Changing an antibody's contacts with a DUF3572 protein

A tryptophan on a helix was the most distinctive residue of this site, lying near a phenylalanine, several acidic side chains and a proline-bearing loop. The target was a DUF3572 domain-containing protein from Roseobacteraceae, and the binder was an antibody Fv. All structures and outcomes here came from comparing computed models, and none was measured.

Target sequence: METVRRNSAQLAEQVLDWLIATPDLLGVFMGATGADAEDLRAPEPAPELLASVLDFLMLDDAWVLRFCGEAGVEPTRIAEARAGLPGGDRPHWT

Starting Fv, numbered sequentially along each chain: VH: EVQLVESGGGLVQPGGSLRLSCAASGFTFSSKYMHWVRQAPGKGLEWVASIDLEDGSTSYADSVKGRFTISADTSKNTAYLQMNSLRAEDTAVYYCARPSKSISRLTIAYWGQGTLVTVSS VL: DIQMTQSPSSLSASVGDRVTITCRASQSIRSALAWYQQKPGKAPKLLIYSADLLESGVPSRFSGSRSGTDFTLTISSLQPEDFATYYCQQGFTIEGVQITFGQGTKVEIK

Predicted structure:
Amino acid sequence: METVRRNSAQLAEQVLDWLIATPDLLGVFMGATGADAEDLRAPEPAPELLASVLDFLMLDDAWVLRFCGEAGVEPTRIAEARAGLPGGDRPHWT
Amino acid sequence: EVQLVESGGGLVQPGGSLRLSCAASGFTFSSKYMHWVRQAPGKGLEWVASIDLEDGSTSYADSVKGRFTISADTSKNTAYLQMNSLRAEDTAVYYCARPSKSISRLTIAYWGQGTLVTVSS
Amino acid sequence: DIQMTQSPSSLSASVGDRVTITCRASQSIRSALAWYQQKPGKAPKLLIYSADLLESGVPSRFSGSRSGTDFTLTISSLQPEDFATYYCQQGFTIEGVQITFGQGTKVEIK
Repeated sequence: METVRRNSAQLAEQVLDWLIATPDLLGVFMGATGADAEDLRAPEPAPELLASVLDFLMLDDAWVLRFCGEAGVEPTRIAEARAGLPGGDRPHWT
Repeated sequence: EVQLVESGGGLVQPGGSLRLSCAASGFTFSSKYMHWVRQAPGKGLEWVASIDLEDGSTSYADSVKGRFTISADTSKNTAYLQMNSLRAEDTAVYYCARPSKSISRLTIAYWGQGTLVTVSS
Repeated sequence: DIQMTQSPSSLSASVGDRVTITCRASQSIRSALAWYQQKPGKAPKLLIYSADLLESGVPSRFSGSRSGTDFTLTISSLQPEDFATYYCQQGFTIEGVQITFGQGTKVEIK
């Protein structure tokens, strides 16, 4: 659904902006994904980058809770947003 | 408790100079940014200048470039705005301002009460 | 560079009304948009940051939304204390710092 995709991308962008402001995690993210400064600053980040941002956040429950606590967002929204991005619920496409 | 207190406003003639100060208390002066925002009487908000307190880089609105200089002394928890070659259109309440959240580092959560600068003959 | 077009410039409303204020960015700013409330003689107060995130202590009748480069502040049921001027502000950084405020929307009692 278009509304779900917009909400998913928007939340993932908010997590990306949080990572950029969180130097200790930003370096780990860039190293794990190969993302560079141009990728991070793009006005319209690639959907695959946004998916990798949420996958990265979900590697550690403490990171999810830290972001969600600051943003006032229910933690369940992270997994829901991931499902609305490339490779979400159905990684086996035929 | 975070507080921001501006001072140094007043009446000045066109072409004159003023130096505004913003004293911060309630935290270490280690946040990333300090901003100056002004509001002419009866008008909207206008961003003036910003300083990144970690690397010292500065940014200015086009309307003040070359005339205004933002600076900070982190040992005194104080930011400054040096205003030179003042014009009538610089008449405004000047606020110092700071972000509170890492996600929104250019969003302003803490505002001072403002200091009035009047540029008039 | 980035222009913020805020509308309307003023509106009149009654207590209990649903109020909607919009800002349009001249290019993508992602979700780097904040909403402020200002009463006469006072400093602005942050309401919404990052397009749709509610600042701590702000009543839940305030909400923000984004569709592309169009941003909306909604007050679901206007209260007497909500008569004020509202500003949007962009803070999207590509290089350096650029902060732009909308022109403001004055919400007046009908």

At the start, heavy Ile103 in CDR-H3 rested against target Gln14, Trp18 and Phe67. Light Arg30 in CDR-L1 formed a salt bridge with target Asp17 and hydrogen bonds to the backbone of Leu40 and Ala42. Each mutant was compared with its parent, the best design up to that point.

Light Glu95 to Gln, applied to the starting design, was predicted to be about neutral for binding. This CDR-L3 glutamate only grazed target Arg41, and glutamine made no lasting contact, so the charge probably mattered little. The mutation was not kept.

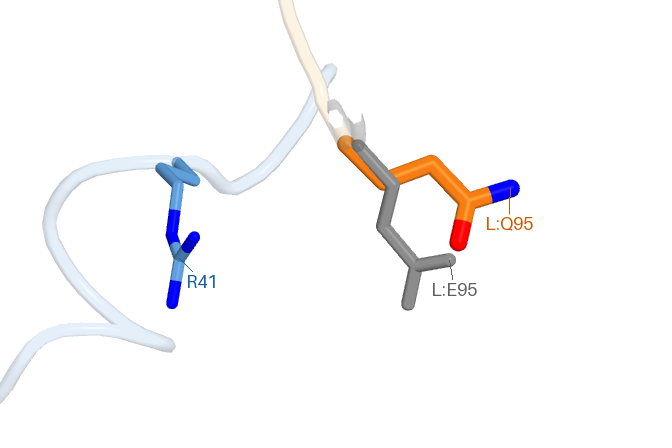
Light Glu95 to Gln near target Arg41, with the old side chain gray, the new one orange and the target blue. Only one of the repeated predictions is pictured each time, with dashes for its possible hydrogen bonds; the discussion ignores those that don't recur across predictions.

Heavy Ile103 to Lys with light Ser28 to Met produced much weaker predicted binding. Ser28, in CDR-L1, had touched target Pro43 and hydrogen-bonded to its backbone. The mutant could not be placed reliably, but a charge against the target's aromatic rings and crowding beside its loop were both plausible causes.

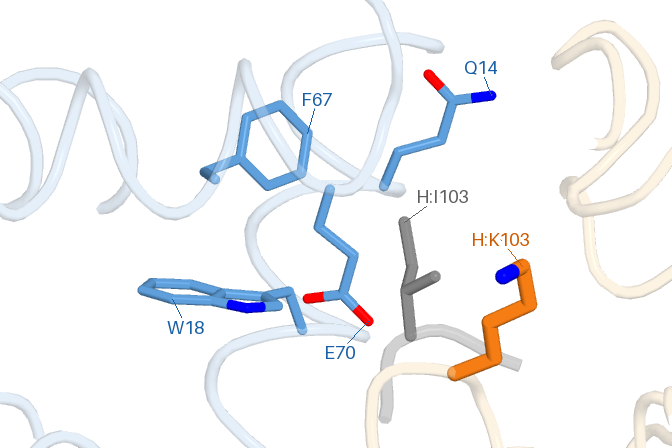
Heavy Ile103 to Lys, overlaid on the parent's pose, with target Gln14, Trp18, Phe67 and Glu70.

As far as modelled binding went, light Ser50 to Gln with light Ala51 to Met was detrimental. In CDR-L2, Gln50 kept the backbone hydrogen bond to target Gln14, and Met51 pressed against target Gln10, which alanine had only brushed. However, light Asp52 lost its hydrogen bond to Gln10, so the added packing may have displaced a more useful polar contact.

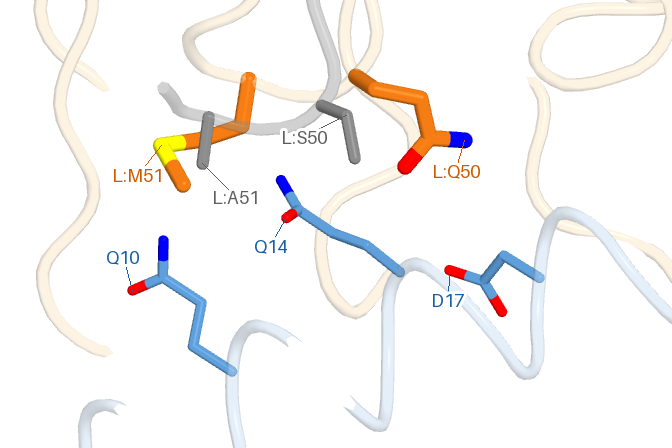
Light Ser50 to Gln and Ala51 to Met, with target Gln10, Gln14 and Asp17.

Compared with the parent, the mutant carrying heavy Ser102 to Asn and heavy Ile108 to Phe, both in CDR-H3, showed a gain in predicted affinity and became the parent. Asn102 kept the backbone hydrogen bond to target Glu70 but lost the side-chain one, and position 108 made no steady target contact before or after. Nearby, heavy Lys101 now lay against Glu70 and bonded to its backbone, while heavy Arg105 reached target Ala21. The loop may have settled better, though neither mutation could be credited alone.

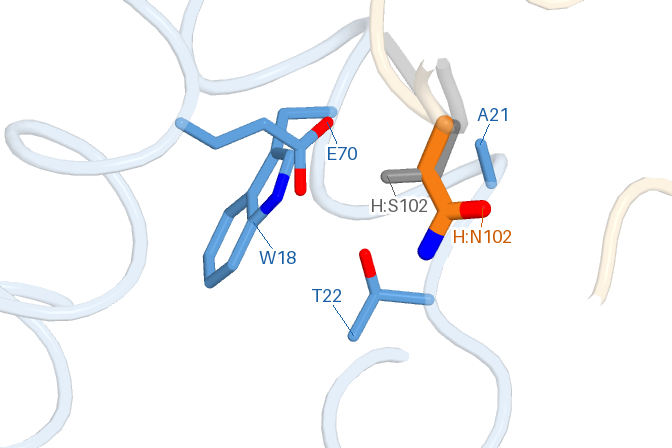
Heavy Ser102 to Asn, with target Trp18, Ala21, Thr22 and Glu70.

With light Ser31 to Val installed, the Fv was predicted to be a superior binder, and the mutation was carried forward. This CDR-L1 serine had scarcely reached target Gln10, Glu13 and Gln14, whereas valine packed against them. Polar side chains still have carbon stems, and covering these apparently outweighed the lost contact between light Leu53 and target Ala71.

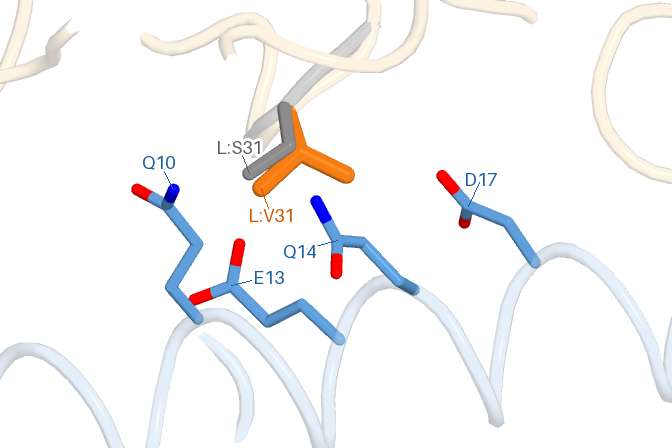
Light Ser31 to Val, with target Gln10, Glu13, Gln14 and Asp17.

Next came heavy Arg105 to Trp with light Leu53 to Val, which greatly worsened computed binding. The pose shifted: Trp105 met target Thr22 instead of Ala21, and Val53 in CDR-L2 lost leucine's contact with target Gln14. Heavy Lys32 gained a salt bridge to target Asp24, but heavy Asp52 also approached that negative charge. Heavy Ile103 left target Trp18 and contacts with target Glu70 were lost, which seemed a poor exchange.

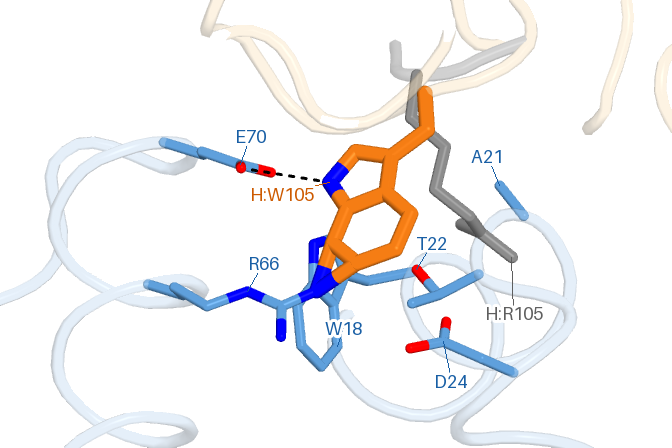
Heavy Arg105 to Trp, with the parent overlaid on the new pose, near target Trp18, Ala21, Thr22 and Asp24.

Applied to the parent, heavy Ile103 to Phe with light Val31 to Thr strongly disfavored predicted binding. One mutation enlarged the side chain facing target Trp18, and the other swapped a methyl for a hydroxyl at a packing position. No dependable pose emerged to show which mattered.

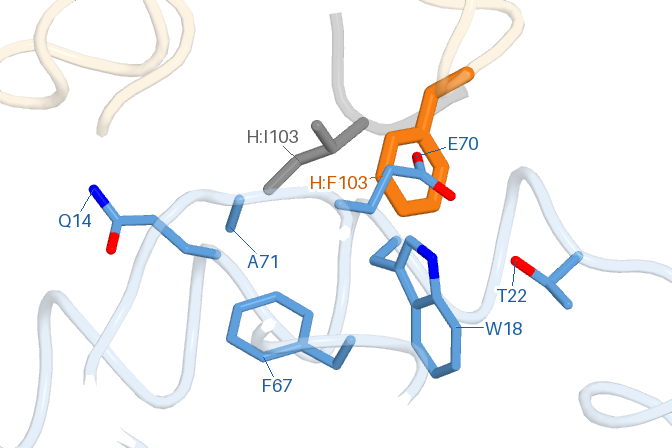
Heavy Ile103 to Phe, overlaid on the parent's pose, with target Gln14, Trp18, Phe67 and Ala71.

What heavy Asn102 to Arg with heavy Ile103 to Arg produced was far weaker modelled binding. Both original residues had bonded to target Glu70 through their backbones, and the mutant had no convincing placement. Despite the acidic neighborhood, long charged side chains probably suited the aromatic patch poorly.

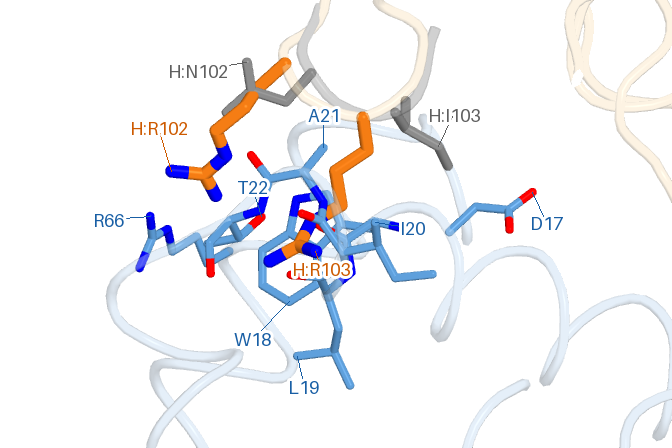
Heavy Asn102 to Arg and Ile103 to Arg, overlaid on the parent's pose, with target Asp17, Trp18 and Ala21.

For predicted binding, heavy Ile103 to Arg with light Val31 to Ser was highly detrimental. The pose was again uncertain. Reverting to serine presumably gave up valine's packing, but earlier designs had docked with serine there, which pointed toward arginine as the larger problem.

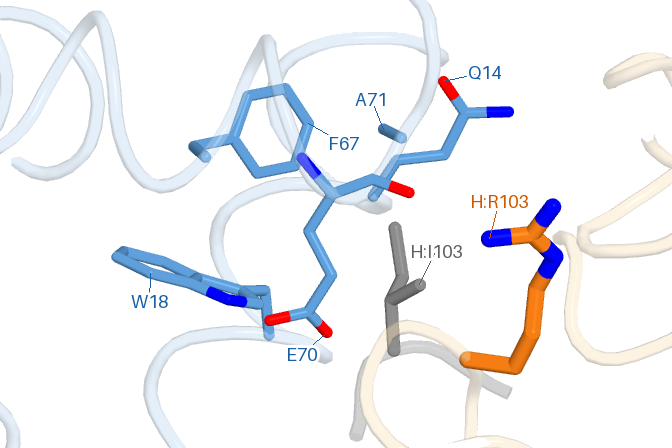
Heavy Ile103 to Arg, overlaid on the parent's pose, with target Gln14, Trp18, Phe67 and Glu70.

Relative to the parent, the Fv carrying heavy Ile103 to Tyr and light Ser28 to Phe showed a large loss of expected affinity. The parent's Ser28 hydrogen-bonded to target Glu44 as well as the Pro43 backbone. A ring may have crowded that loop, or tyrosine's hydroxyl may have lacked a partner, but no reliable structure was available to decide.

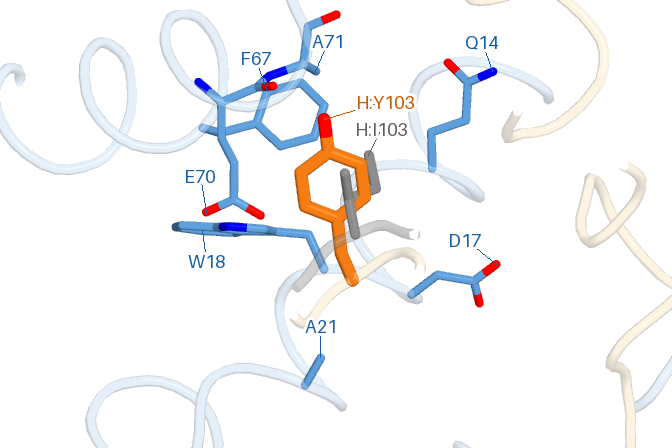
Heavy Ile103 to Tyr, overlaid on the parent's pose, with target Asp17, Trp18, Phe67 and Ala71.

With light Ser28 to Trp and light Arg30 to Tyr in place, the model gave a far inferior binder with no trustworthy pose. Tyrosine could not replace arginine's salt bridge to target Asp17, and tryptophan added considerable bulk near target Pro43. Either could have been responsible.

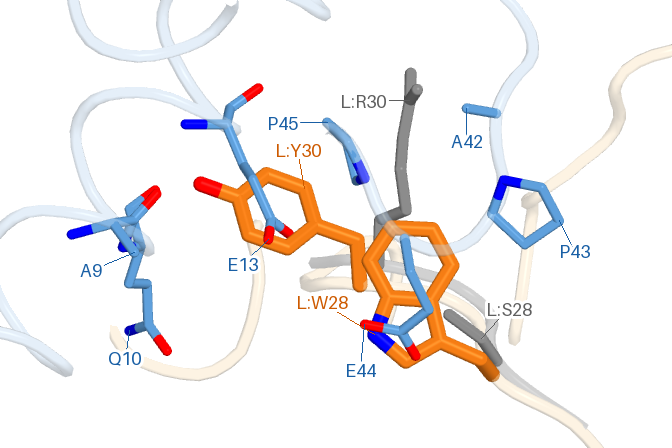
Light Ser28 to Trp and Arg30 to Tyr, overlaid on the parent's pose, with target Glu13, Pro43, Glu44 and Pro45.

Then came light Arg30 to Lys with light Ile94 to Asn, which sharply worsened predicted binding. Lysine kept the salt bridge to target Asp17 but lost the backbone hydrogen bonds to Leu40 and Ala42. Positive charge alone may not substitute for arginine's branched hydrogen-bonding group. However, Asn94 in CDR-L3 also gave up most of isoleucine's contact with target Arg41, so the blame could not be separated.

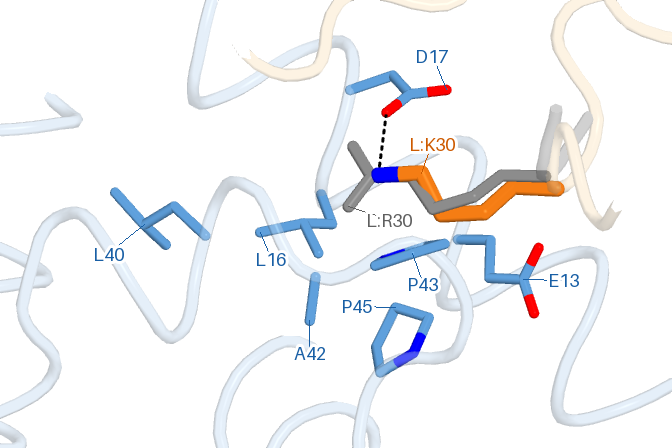
Light Arg30 to Lys, with target Asp17, Leu40, Ala42 and Pro43.

On its own, light Ser28 to Val heavily disfavored computed binding. Valine lost the hydrogen bonds to target Pro43 and Glu44 and hardly reached Pro43, from which light Arg30 also withdrew. A branched side chain here may have disturbed how CDR-L1 sat against the target loop.

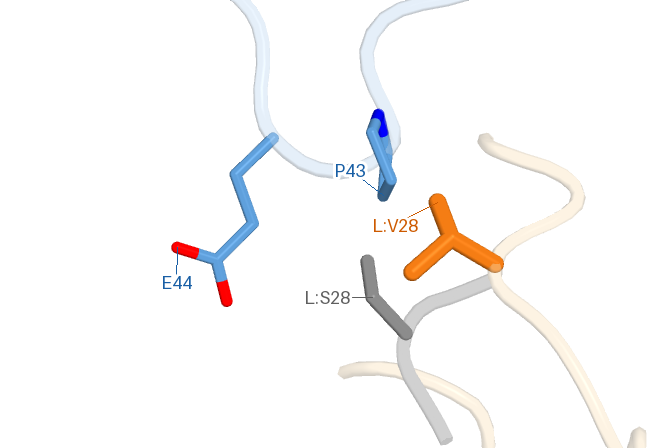
Light Ser28 to Val, with target Pro43 and Glu44.

Light Leu53 to Val, this time alone, produced weaker predicted binding. The shorter side chain touched target Ala71 instead of Gln14. Heavy Ile103 also picked up Ala71, but leucine's reach to Gln14 appeared to be worth more.

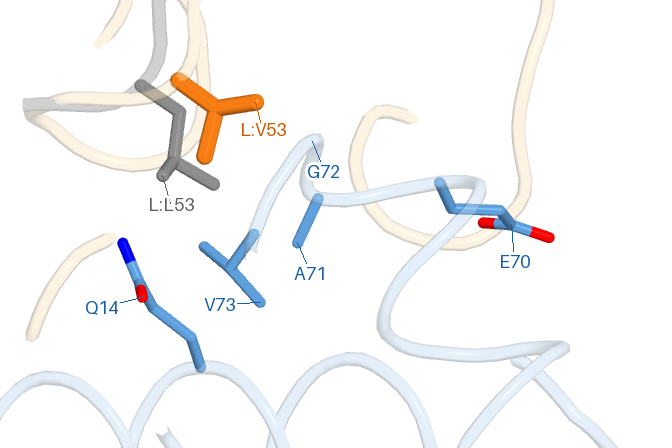
Light Leu53 to Val, with target Gln14, Glu70, Ala71 and Val73.

As far as predicted binding went, heavy Ile103 to Phe with light Ser28 to Gly was beneficial, and both were kept. Phe103 retained contact with target Gln14, Trp18 and Phe67 and added Asp17 and Ala71, although CDR-H3 lost much of its contact with target Glu70. Gly28 gave up serine's hydrogen bonds, while light Arg30, Leu53 and Phe92 gained packing on target Glu13, Ala71 and Pro43, respectively. Neither mutation was isolated, but the result suggested that smallness mattered more than hydrogen bonding at light 28, and that phenylalanine's earlier failure depended on its context.

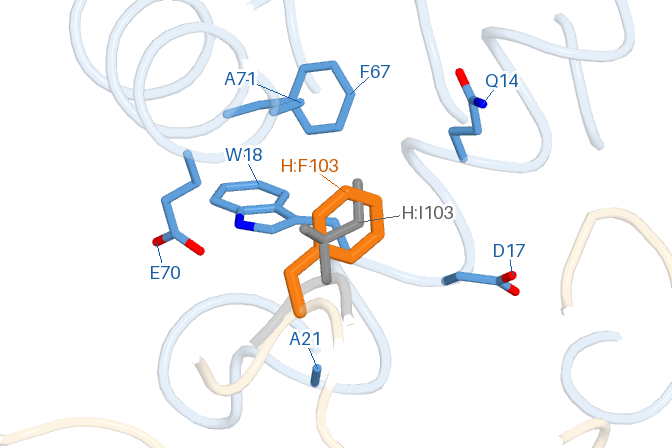
Heavy Ile103 to Phe, with target Gln14, Asp17, Trp18, Phe67 and Ala71.

Against this new parent, the mutant carrying heavy Phe103 to Leu and light Arg30 to Phe showed a large loss of modelled affinity. It could not be positioned with confidence. Leucine offered the aromatic patch less surface, and phenylalanine could supply neither arginine's charge nor its hydrogen bonds, so both may have contributed.

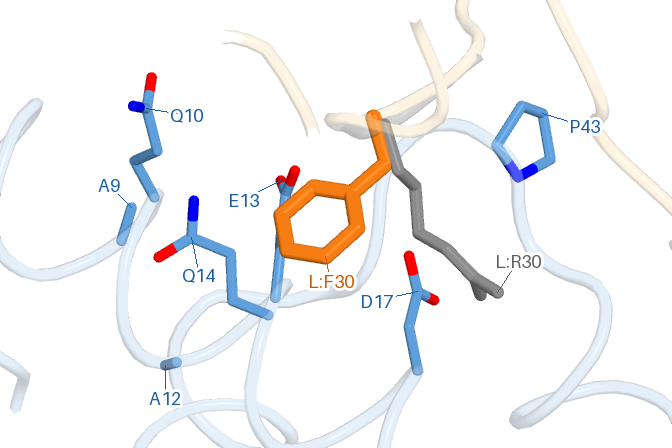
Light Arg30 to Phe, overlaid on the parent's pose, with target Glu13, Asp17 and Pro43.

The best design overall carried heavy Ser102 to Asn, Ile103 to Phe and Ile108 to Phe, with light Ser28 to Gly and Ser31 to Val. It had a confidently modelled interface and was predicted to bind far better than the starting Fv.

Final sequence: VH: EVQLVESGGGLVQPGGSLRLSCAASGFTFSSKYMHWVRQAPGKGLEWVASIDLEDGSTSYADSVKGRFTISADTSKNTAYLQMNSLRAEDTAVYYCARPSKNFSRLTFAYWGQGTLVTVSS VL: DIQMTQSPSSLSASVGDRVTITCRASQGIRVALAWYQQKPGKAPKLLIYSADLLESGVPSRFSGSRSGTDFTLTISSLQPEDFATYYCQQGFTIEGVQITFGQGTKVEIK

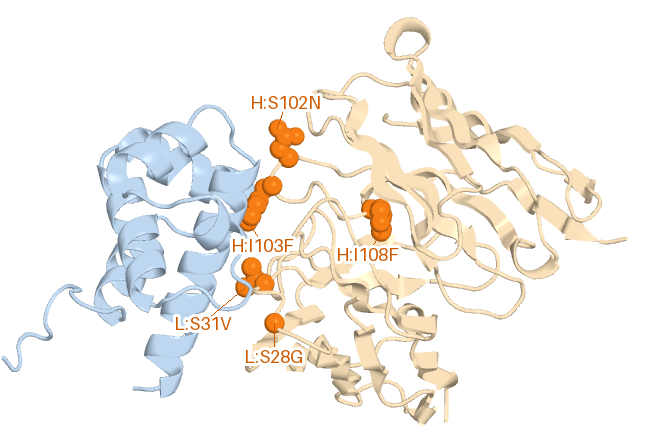
The final complex, with the target pale blue, the binder pale orange and side chains that differ from the start as orange spheres.

The predictions favored a hydrophobic residue at heavy 103 against target Trp18 and Phe67: isoleucine or, together with light Gly28, phenylalanine. They also favored arginine at light 30, linking target Asp17 to the backbone of Leu40 and Ala42. Around target Gln10 and Gln14, they preferred valine at light 31, leucine at light 53 and undisturbed hydrogen bonds from light Asp52, while heavy Lys101 and Arg105 supported the interface at target Glu70 and Ala21. Shortening light 53 to valine or enlarging light 28 beyond serine was disfavored. So were a positive charge at heavy 103 and every replacement tried for light Arg30, although those lessons rested on paired mutations.